# Sequence Changes in a Minibinder Against an EthD Domain-Containing Protein

The target was an EthD domain-containing protein from *Frankia*, and the binder was a 63-residue minibinder.

Target sequence: MEKVVFVAHQPGDTPSPSPADVEQLNQRLLGELPAERYLGISLQLEDRATTDRWQRRTEPVARRFAATLSVWVEAGEDTADAAALVDEVWPDHVTGVVTEAVVRWNGPRQVSATQPLPGHTVTALLYRPPSLTHDQLVRHWIDVHQPMSLRIHPARNYVRNVVARVLPAAGKPASDDPFSDTTQFDAISDEYFASLEDILDPSRFYGSDVSQTTWQQNATTIGDDVGLFLDGTRMAAAIMDEYLLRDFRAPRTPGVS

Starting binder sequence, the first parent sequence: SEKDVLAIEAWLYIEAKMKYGGYAEVEIEPLESESDDPDDYVFRLTVRADGEEKTTIVPVNVN

Co-folded model of the target and the binder:
């Protein structure tokens, strides 16, 4: 089984979709991506107002991290119909085949085209700095930053997505060094939180039930570490509304269609 | 509020470390805002790296 992630950006003046627009998009994904080939589908859409509040933005953002579409297919299956849909909706997108590691999962698995997961997902695009290789970024993340984040942040889910194979844009040849393309992300982190206050309140985000001195030290520790393995000029992060449209891990409920 | 000031300081610290590298020395000082908007804040960001020091005034609105 392979996980393919389409990462979409859009101009910052693009209107946010209405709830009806989101439901229509979700129904289109379900209708156009056959269940016998697309064993799982997850859509994340940026909550723009909440992302701006979380990031304390002082200026308009010209190019926003708008969405991710994740699909799960059998190895070697083509995803051209998903790519065509993404290209129509978000012409500014980059795609990767990822190795998914579900490091922690204590959150819900509600499948719905109309209701996002009840919590909040912080999704970050990770890019290597010029001084590191892709493998060096991944090694540091797994060995240093991931254990630190799991100890400090009250995330209910922690998912690591490492790009294993790049899917080039239509008409571009495959590259011998796909990570030389500055638009290609190295990895994606998904951290799911039960409430928005777990993200926005530093006394919760940097450690539940700890003193001010302790959470300030934790914030410093996180900050020092991200500066060692990430390119901050390219990194993007957003608070996402996550729709689980098809879940190949969900137990089948007898008598429910 | 004091809670907002601390949250912004933590965020600015992380952002500066990402921009200038993890070995950069970063200091953040809240300043008096001239705005009547209680959601407007102003900070002095000082970064020291490679023997150089750069100071920037950073306005922030948490609205």
């Amino acid at each position: 089984m392979e996980k393919v992630v389409f990462v979409a950006h859009q101009p910052g003046d693009t209107p946010s979709p209405s709830p009806a627009d989101v439901e229509q998009l979700n129904q289109r994904l379900l209708g156009e991506l056959p269940a016998e080939r697309y064993l799982g589908i997850s859509l994340q859409l940026e909550d723009r107002a909440t992302t701006d509040r979380w990031q304390r933005r002082t200026e308009p953002v010209a190019r926003r991290f708008a969405a991710t579409l994740s699909v799960w297919v059998e190895a070697g299956e083509d995803t051209a119909d998903a790519a065509a849909l993404v290209d129509e909706v978000w012409p500014d997108h980059v795609t990767g085949v990822v190795t998914e590691a579900v490091v922690r999962w204590n959150g819900p698995r509600q499948v719905s085209a109309t209701q996002p997961l009840p919590g909040h997902t912080v999704t970050a695009l990770l890019y290597r700095p010029p001084s590191l290789t892709h493998d060096q970024l991944v090694r540091h993340w797994i060995d240093v930053h991931q254990p630190m984040s799991l100890r400090i942040h009250p995330a209910r889910n922690y998912v690591r997505n490492v790009v294993a194979r790049v899917l080039p844009a239509a008409g571009k040849p495959a590259s011998d060094d796909p990570f030389s393309d500055t638009t290609q992300f190295d990895a994606i982190s998904d951290e799911y939180f039960a409430s928005l206050e777990d993200i926005l309140d530093p006394s919760r985000f940097y450690g539940s039930d700890v003193s001010q001195t302790t959470w300030q030290q934790n914030a410093t520790t996180i900050g020092d570490d991200v500066g060692l393995f990430l390119d901050g000029t390219r990194m993007a992060a957003a608070i996402m509304d996550e729709y689980l449209l098809r879940d190949f891990r969900a137990p089948r409920t007898p008598g429910v269609s | 509020s004091e809670k907002d000031v601390l949250a912004i300081e933590a965020w600015l610290y992380i952002e500066a470390k990402m921009k200038y590298g993890g070995y950069a020395e970063v200091e953040i000082e809240p300043l008096e805002s001239e705005s009547d908007d209680p959601d407007d804040y102003v900070f002095r960001l000082t970064v020291r790296a490679d023997g150089e020091e750069k100071t920037t005034i950073v306005p922030v609105n948490v609205n």

No binder described here was made or tested; the structures and the binding outcomes alike are computed predictions.

## 1. Y23N

Trial 1 made a single swap, Y23N, in the loop that follows the binder's first helix. Predicted affinity stayed about the same, and the parent sequence was kept. Y23 had packed against L228 of the target, whereas N23 made only slight contact with it. The small effect suggests that this aromatic contact at the edge of the interface contributed little.

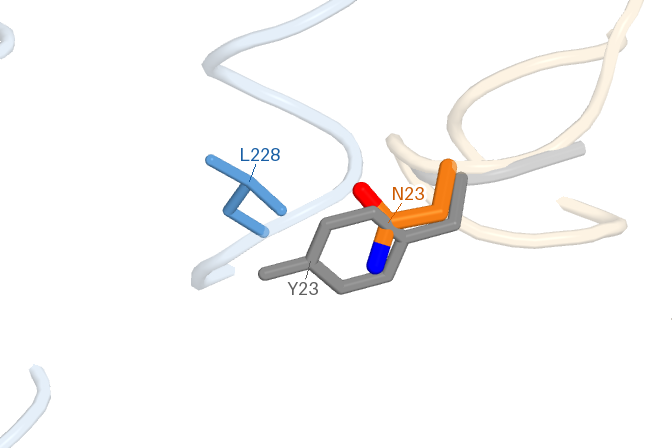
Close-up of Y23N, with the old binder side chain in gray, the new one in orange and target residue L228 in blue. Dashes in these pictures mark polar contacts in a single prediction; the text counts only contacts that most of the models share.

## 2. L6R, A7I and I14Q

Trial 2 combined three swaps in helix 1: L6R, A7I and I14Q. Predicted affinity fell, so the parent sequence was unchanged. In the parent, L6 lay against target residues Q212 and W215, A7 against P202, and I14 against Y206 and G223. The model could not place any of the three replacements reliably. Putting a charge and a polar amide where nonpolar side chains had been may have contributed, but the trial cannot divide the loss among the swaps.

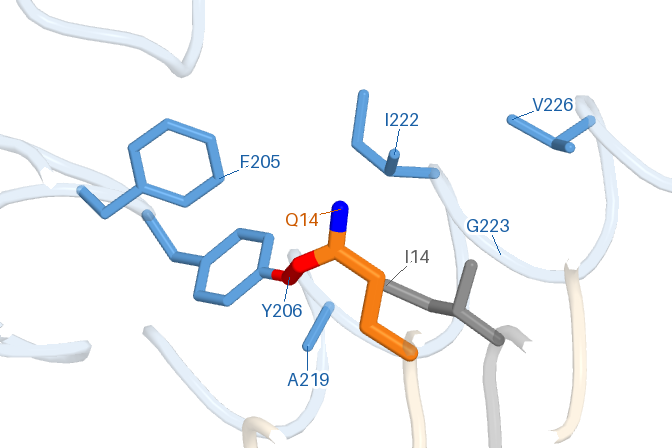
Close-up of I14Q on the binder, with target residues F205, Y206, A219, I222, G223 and V226.

## 3. I14V

Trial 3 tested I14V alone, again in helix 1. The modelled interface improved by a large margin, and the V14 design became the new parent sequence. I14 had touched both Y206 and G223 of the target; V14 kept only the contact with G223. Fewer contacts thus accompanied a better prediction. A likely reason is size: valine is still nonpolar but slightly smaller, which may suit the close approach to G223.

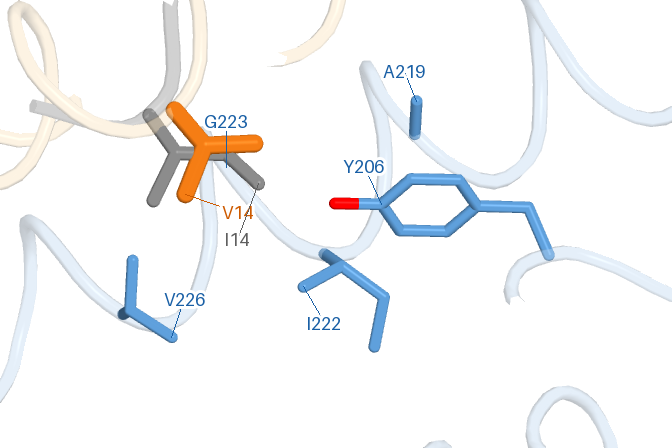
Close-up of I14V on the binder, with target residues Y206, A219, I222, G223 and V226.

## 4. K3S, A7V and Y23W

Trial 4 brought together K3S and A7V in helix 1 and Y23W in the loop after it. Predicted affinity fell sharply, and the parent sequence stood. K3 had formed a salt bridge with the target's D201, A7 had rested on P202, and Y23 had packed against L228. None of the new side chains was placed with confidence. Serine carries no charge to pair with D201, which may explain part of the drop, though the three effects were not separated.

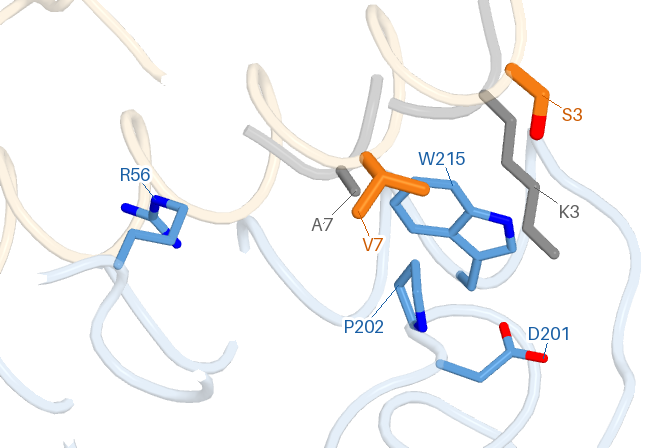
Close-up of A7V and K3S on the binder, with target residues R56, D201, P202 and W215.

## 5. A7G, V14F and K17R

Trial 5 changed three helix 1 positions: A7G, V14F and K17R. The modelled interface deteriorated badly, leaving the parent sequence in place. G7 retained only faint contact around P202, R56 and W215 of the target. F14 left G223 and lay against I222 and V226 instead, while R17 preserved the salt bridge to D224 that K17 had made. The bulk of phenylalanine may have been hard to accommodate near G223, but A7G could equally have contributed.

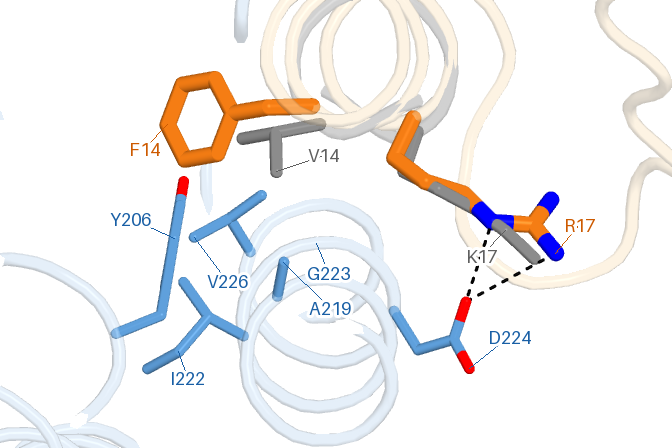
Close-up of K17R and V14F on the binder, with target residues Y206, A219, I222, G223, D224 and V226.

## 6. A10L, K17R and V62G

Trial 6 joined A10L and K17R in helix 1 with V62G in a loop near the end of the chain. Predicted affinity dropped by a large margin, so the parent sequence carried forward. A10 had sat lightly beside target residues W215 and A219, V62 had grazed R56, and K17 had paired with D224. No replacement had a dependable position in the model. Leucine's extra size beside W215 is one possible cause; the combined trial could not test it.

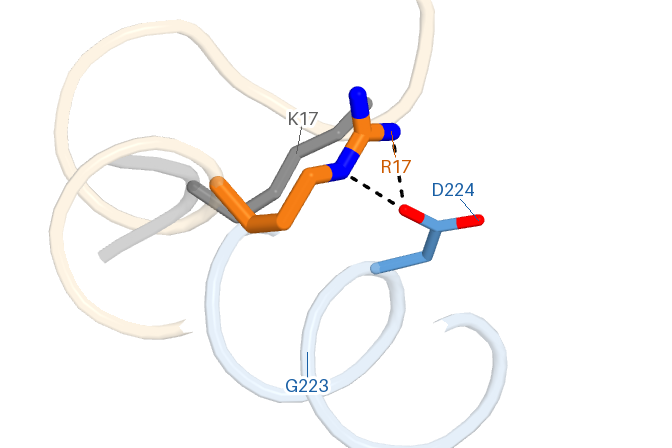
Close-up of K17R on the binder, with target residues G223 and D224.

## 7. A7V, K17Y and M18I

Trial 7 introduced A7V, K17Y and M18I, all in helix 1. The outcome was a steep fall in predicted affinity, and the parent sequence was retained. Before the swaps, A7 met P202 of the target, K17 held its salt bridge to D224, and M18 packed against V226, G232 and M235, with its backbone also hydrogen-bonded to G232. Afterwards, the model gave no trustworthy placement for any of the three. Tyrosine lacks lysine's positive charge, a plausible handicap opposite D224, although the other swaps may have mattered as much.

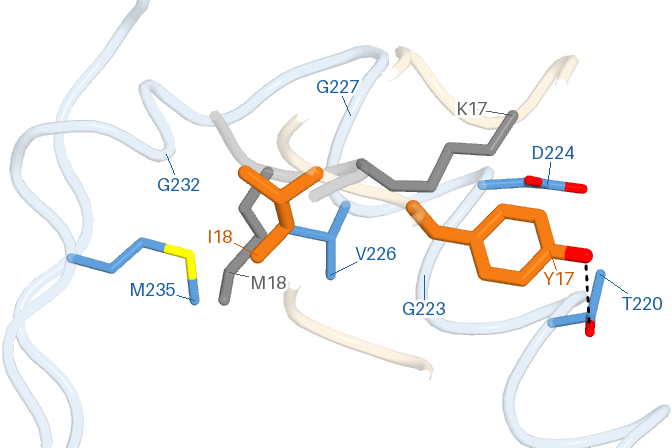
Close-up of M18I and K17Y on the binder, with target residues T220, G223, D224, V226, G227, G232 and M235.

## 8. K3L, L6M and Y23N

Trial 8 paired K3L and L6M in helix 1 with Y23N in the following loop. The modelled interface deteriorated, though less severely than in the preceding trial, and the parent sequence remained. L3 lost the salt bridge to the target's D201 and found no lasting contact. M6 still covered Q212 and W215 and added Q216, while N23 only brushed L228. W11, itself unaltered, lost its packing on Q55. Y23N had been nearly neutral alone in the starting design, so K3L and L6M are the likelier sources of the decline.

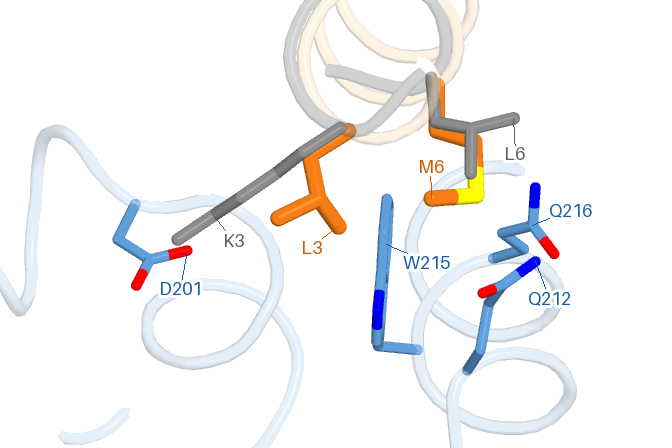
Close-up of L6M and K3L on the binder, with target residues D201, Q212, W215 and Q216.

## 9. L6F, A7V and I8S

Trial 9 altered three neighbors in helix 1: L6F, A7V and I8S. Predicted affinity fell far below that of the parent sequence, which was kept. L6 had packed on Q212 and W215 of the target, A7 on P202, and I8 had lightly touched R56. The new side chains could not be positioned with confidence. Greater bulk at positions 6 and 7 may have disturbed the helix's fit, but the loss cannot be assigned to one swap.

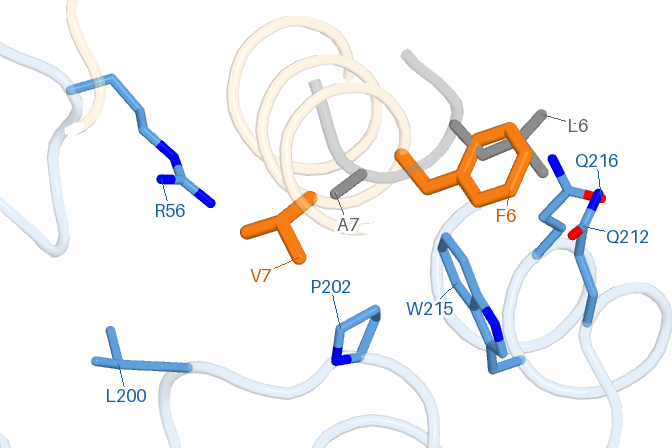
Close-up of L6F and A7V on the binder, with target residues R56, L200, P202, Q212, W215 and Q216.

## 10. V14Q

Trial 10 returned to position 14 in helix 1 with V14Q alone. The modelled interface became much worse, and the parent sequence kept its valine. Q14 still packed against the target's G223 and even added V226, so lost contact does not account for the result. The likelier problem is polarity: an amide gains little from lying against nonpolar V226.

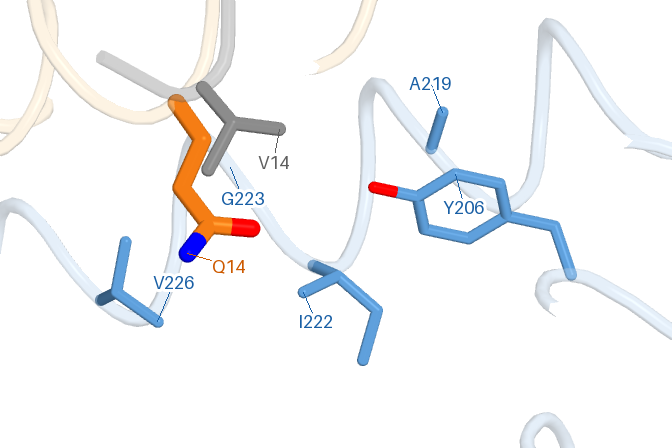
Close-up of V14Q on the binder, with target residues Y206, A219, I222, G223 and V226.

## 11. L6V, E15R and Y23N

Trial 11 combined L6V and E15R in helix 1 with Y23N in the loop. Predicted affinity rose, and all three swaps entered the parent sequence. V6 held the contacts with target residues Q212 and W215 and gained Q216. E15 had only skimmed Q55, and R15 settled on nothing; N23 barely met L228. The K3 salt bridge to D201 also disappeared from the model, yet the prediction improved. A compact nonpolar residue at position 6 may have helped, but the gain belongs to the set.

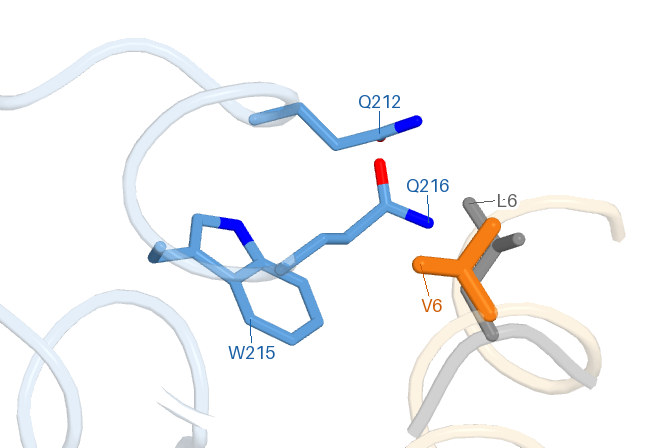
Close-up of L6V on the binder, with target residues Q212, W215 and Q216.

## 12. M18Q

Trial 12 made one swap near the end of helix 1, M18Q. Predicted affinity fell sharply, and M18 stayed in the parent sequence. M18 had packed against V226, G232 and M235 of the target; Q18 reached only V226. The polar amide probably made a poorer partner than methionine for this largely nonpolar patch.

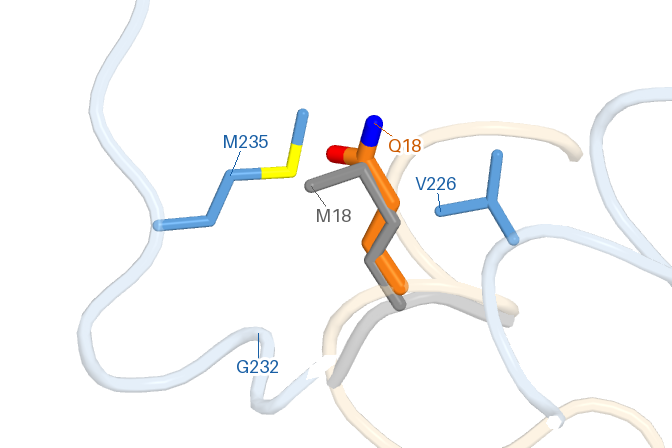
Close-up of M18Q on the binder, with target residues V226, G232 and M235.

## 13. D50G, E52K and V62T

Trial 13 moved away from helix 1, with D50G in a loop, E52K in strand 3 and V62T in a loop near the chain's end. The modelled interface improved, and the three swaps were carried into the new parent sequence. Positions 50 and 52 had no steady contact with the target before or after, and residue 62 merely grazed R56 in both versions. The contacts therefore do not explain the gain, nor can it be credited to any single swap.

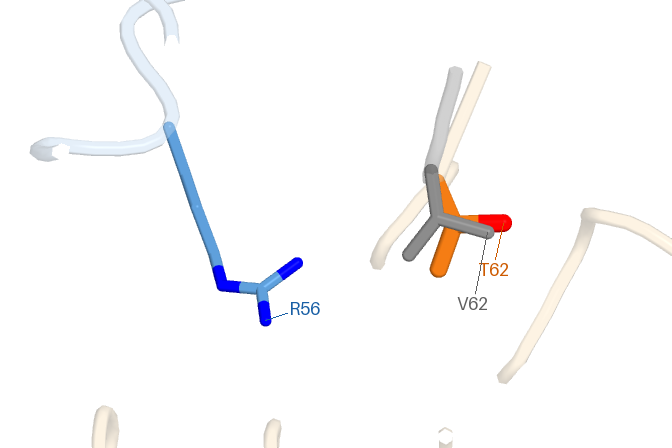
Close-up of V62T on the binder, with target residue R56.

## 14. V6L, M18L and N23W

Trial 14 tried V6L and M18L in helix 1 together with N23W in the loop. Predicted affinity fell, and the parent sequence was unchanged. L6 gave up Q216 of the target but kept Q212 and W215. L18 packed on V226, L230, G232 and M235, with a backbone hydrogen bond to G232, and W23 packed against L228. On balance the contacts had grown, so they do not explain the decline.

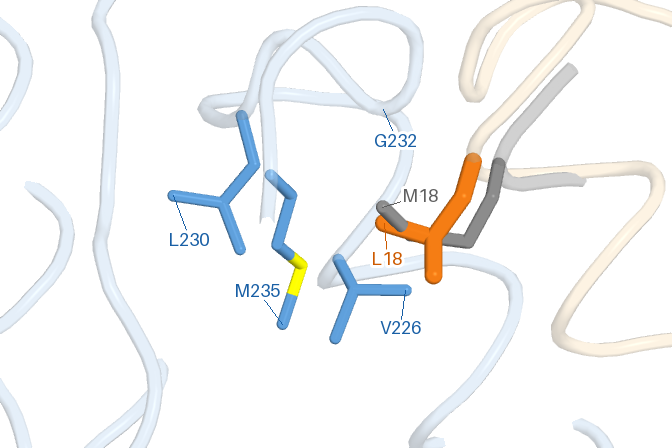
Close-up of M18L on the binder, with target residues V226, L230, G232 and M235.

## 15. E2Q, V6A and G22Y

Trial 15 joined E2Q and V6A in helix 1 with G22Y in the loop. The modelled interface deteriorated severely, so the parent sequence was retained. E2 had no steady contact to lose, but V6 had packed on Q212, W215 and Q216 of the target, and the backbone of G22 had hydrogen-bonded to that of G227. The model left all three new residues without a reliable position. Alanine offers less nonpolar surface than valine, a possible but unisolated cause.

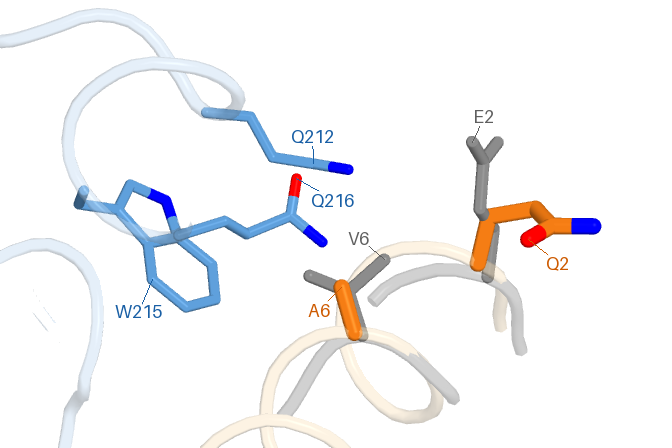
Close-up of V6A and E2Q on the binder, with target residues Q212, W215 and Q216.

## 16. W11N

Trial 16 tested W11N alone, in the middle of helix 1. Predicted affinity collapsed, and the parent sequence kept its tryptophan. W11 had packed against Q55 and R56 of the target, whereas N11 had no confident placement. Asparagine is small and polar, and it probably could not replace the broad aromatic surface.

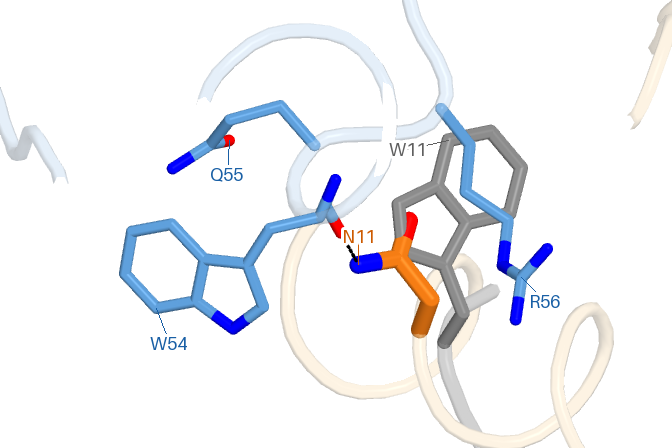
Close-up of W11N on the binder, with target residues W54, Q55 and R56.

## 17. E9T

Trial 17 made the single helix 1 swap E9T. Predicted affinity was essentially level, and the parent sequence was not replaced. Neither E9 nor T9 had a steady contact with the target, which fits the lack of any clear effect.

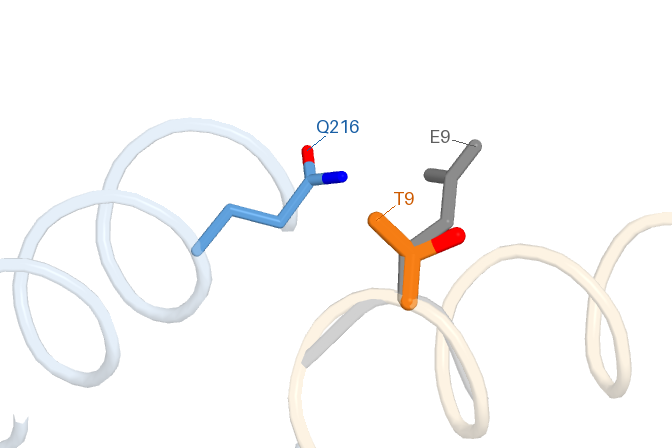
Close-up of E9T on the binder, with target residue Q216.

## 18. V6E, W11F and M18F

Trial 18 placed V6E, W11F and M18F together in helix 1. The modelled interface worsened greatly, and the parent sequence stood. V6 had covered Q212, W215 and Q216 of the target, W11 had packed on Q55 and R56, and M18 had met V226 and M235. None of the replacements was confidently placed. Glutamate's charge seems ill suited to the spot beside W215, though its share of the loss is unknown.

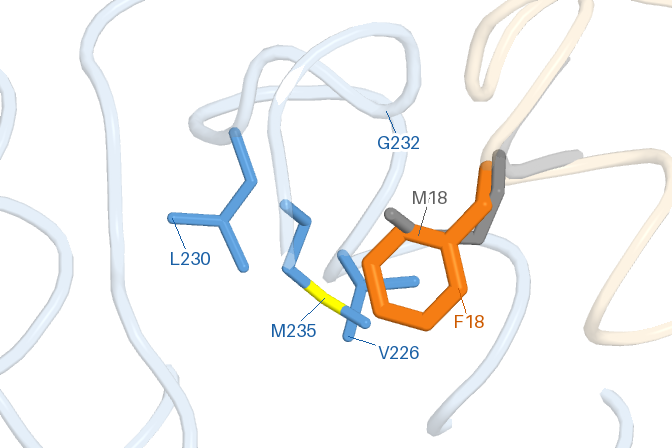
Close-up of M18F on the binder, with target residues V226, L230, G232 and M235.

## The best design

The best design overall was the one from trial 13. It differed from the starting sequence by L6V, I14V, E15R, Y23N, D50G, E52K and V62T, and its predicted affinity was far higher.

Final binder sequence: SEKDVVAIEAWLYVRAKMKYGGNAEVEIEPLESESDDPDDYVFRLTVRAGGKEKTTIVPVNTN

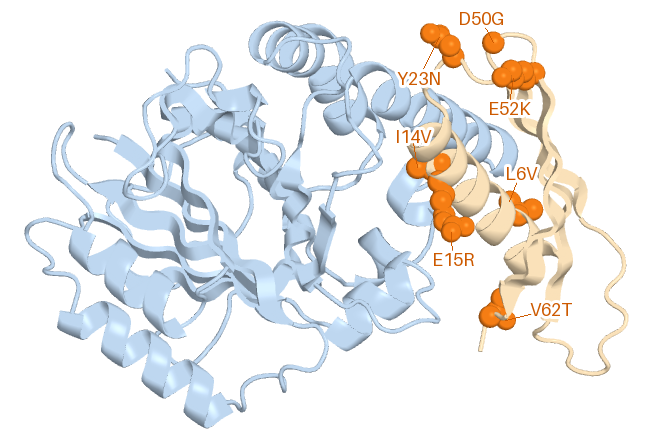
The whole final complex, with the target in pale blue, the binder in pale orange and the side chains that differ from the start as orange spheres.

## What this target wants from a binder

The predictions favor a binder whose first helix carries most of the interface. The clearest lessons come from single swaps. Position 14, beside the target's G223, favored valine over isoleucine and strongly over glutamine; phenylalanine also fared badly, but only in company. Position 11 favored tryptophan over asparagine against Q55 and R56, and position 18 favored methionine over glutamine near V226 and M235.

Other preferences are less certain. Valine at position 6 belonged to an improved set, and a compact nonpolar side chain there suits the surroundings of W215. Alanine at position 7, next to P202, was never bettered, but its replacements were always tested with other swaps. Lysine at position 17 offers a positive charge to D224; arginine kept that salt bridge, yet appeared only in losing combinations. Y13, which also hydrogen-bonded to D224, was never varied, and G22 was changed only once, among other swaps.

The predictions advise against polar replacements at positions 14 and 18 and against losing the large aromatic at 11. They appear tolerant at positions 9 and 23, where E9T and Y23N alone changed little. Finally, a longer list of contacts did not guarantee a better prediction: I14V improved with fewer, and V14Q failed with more.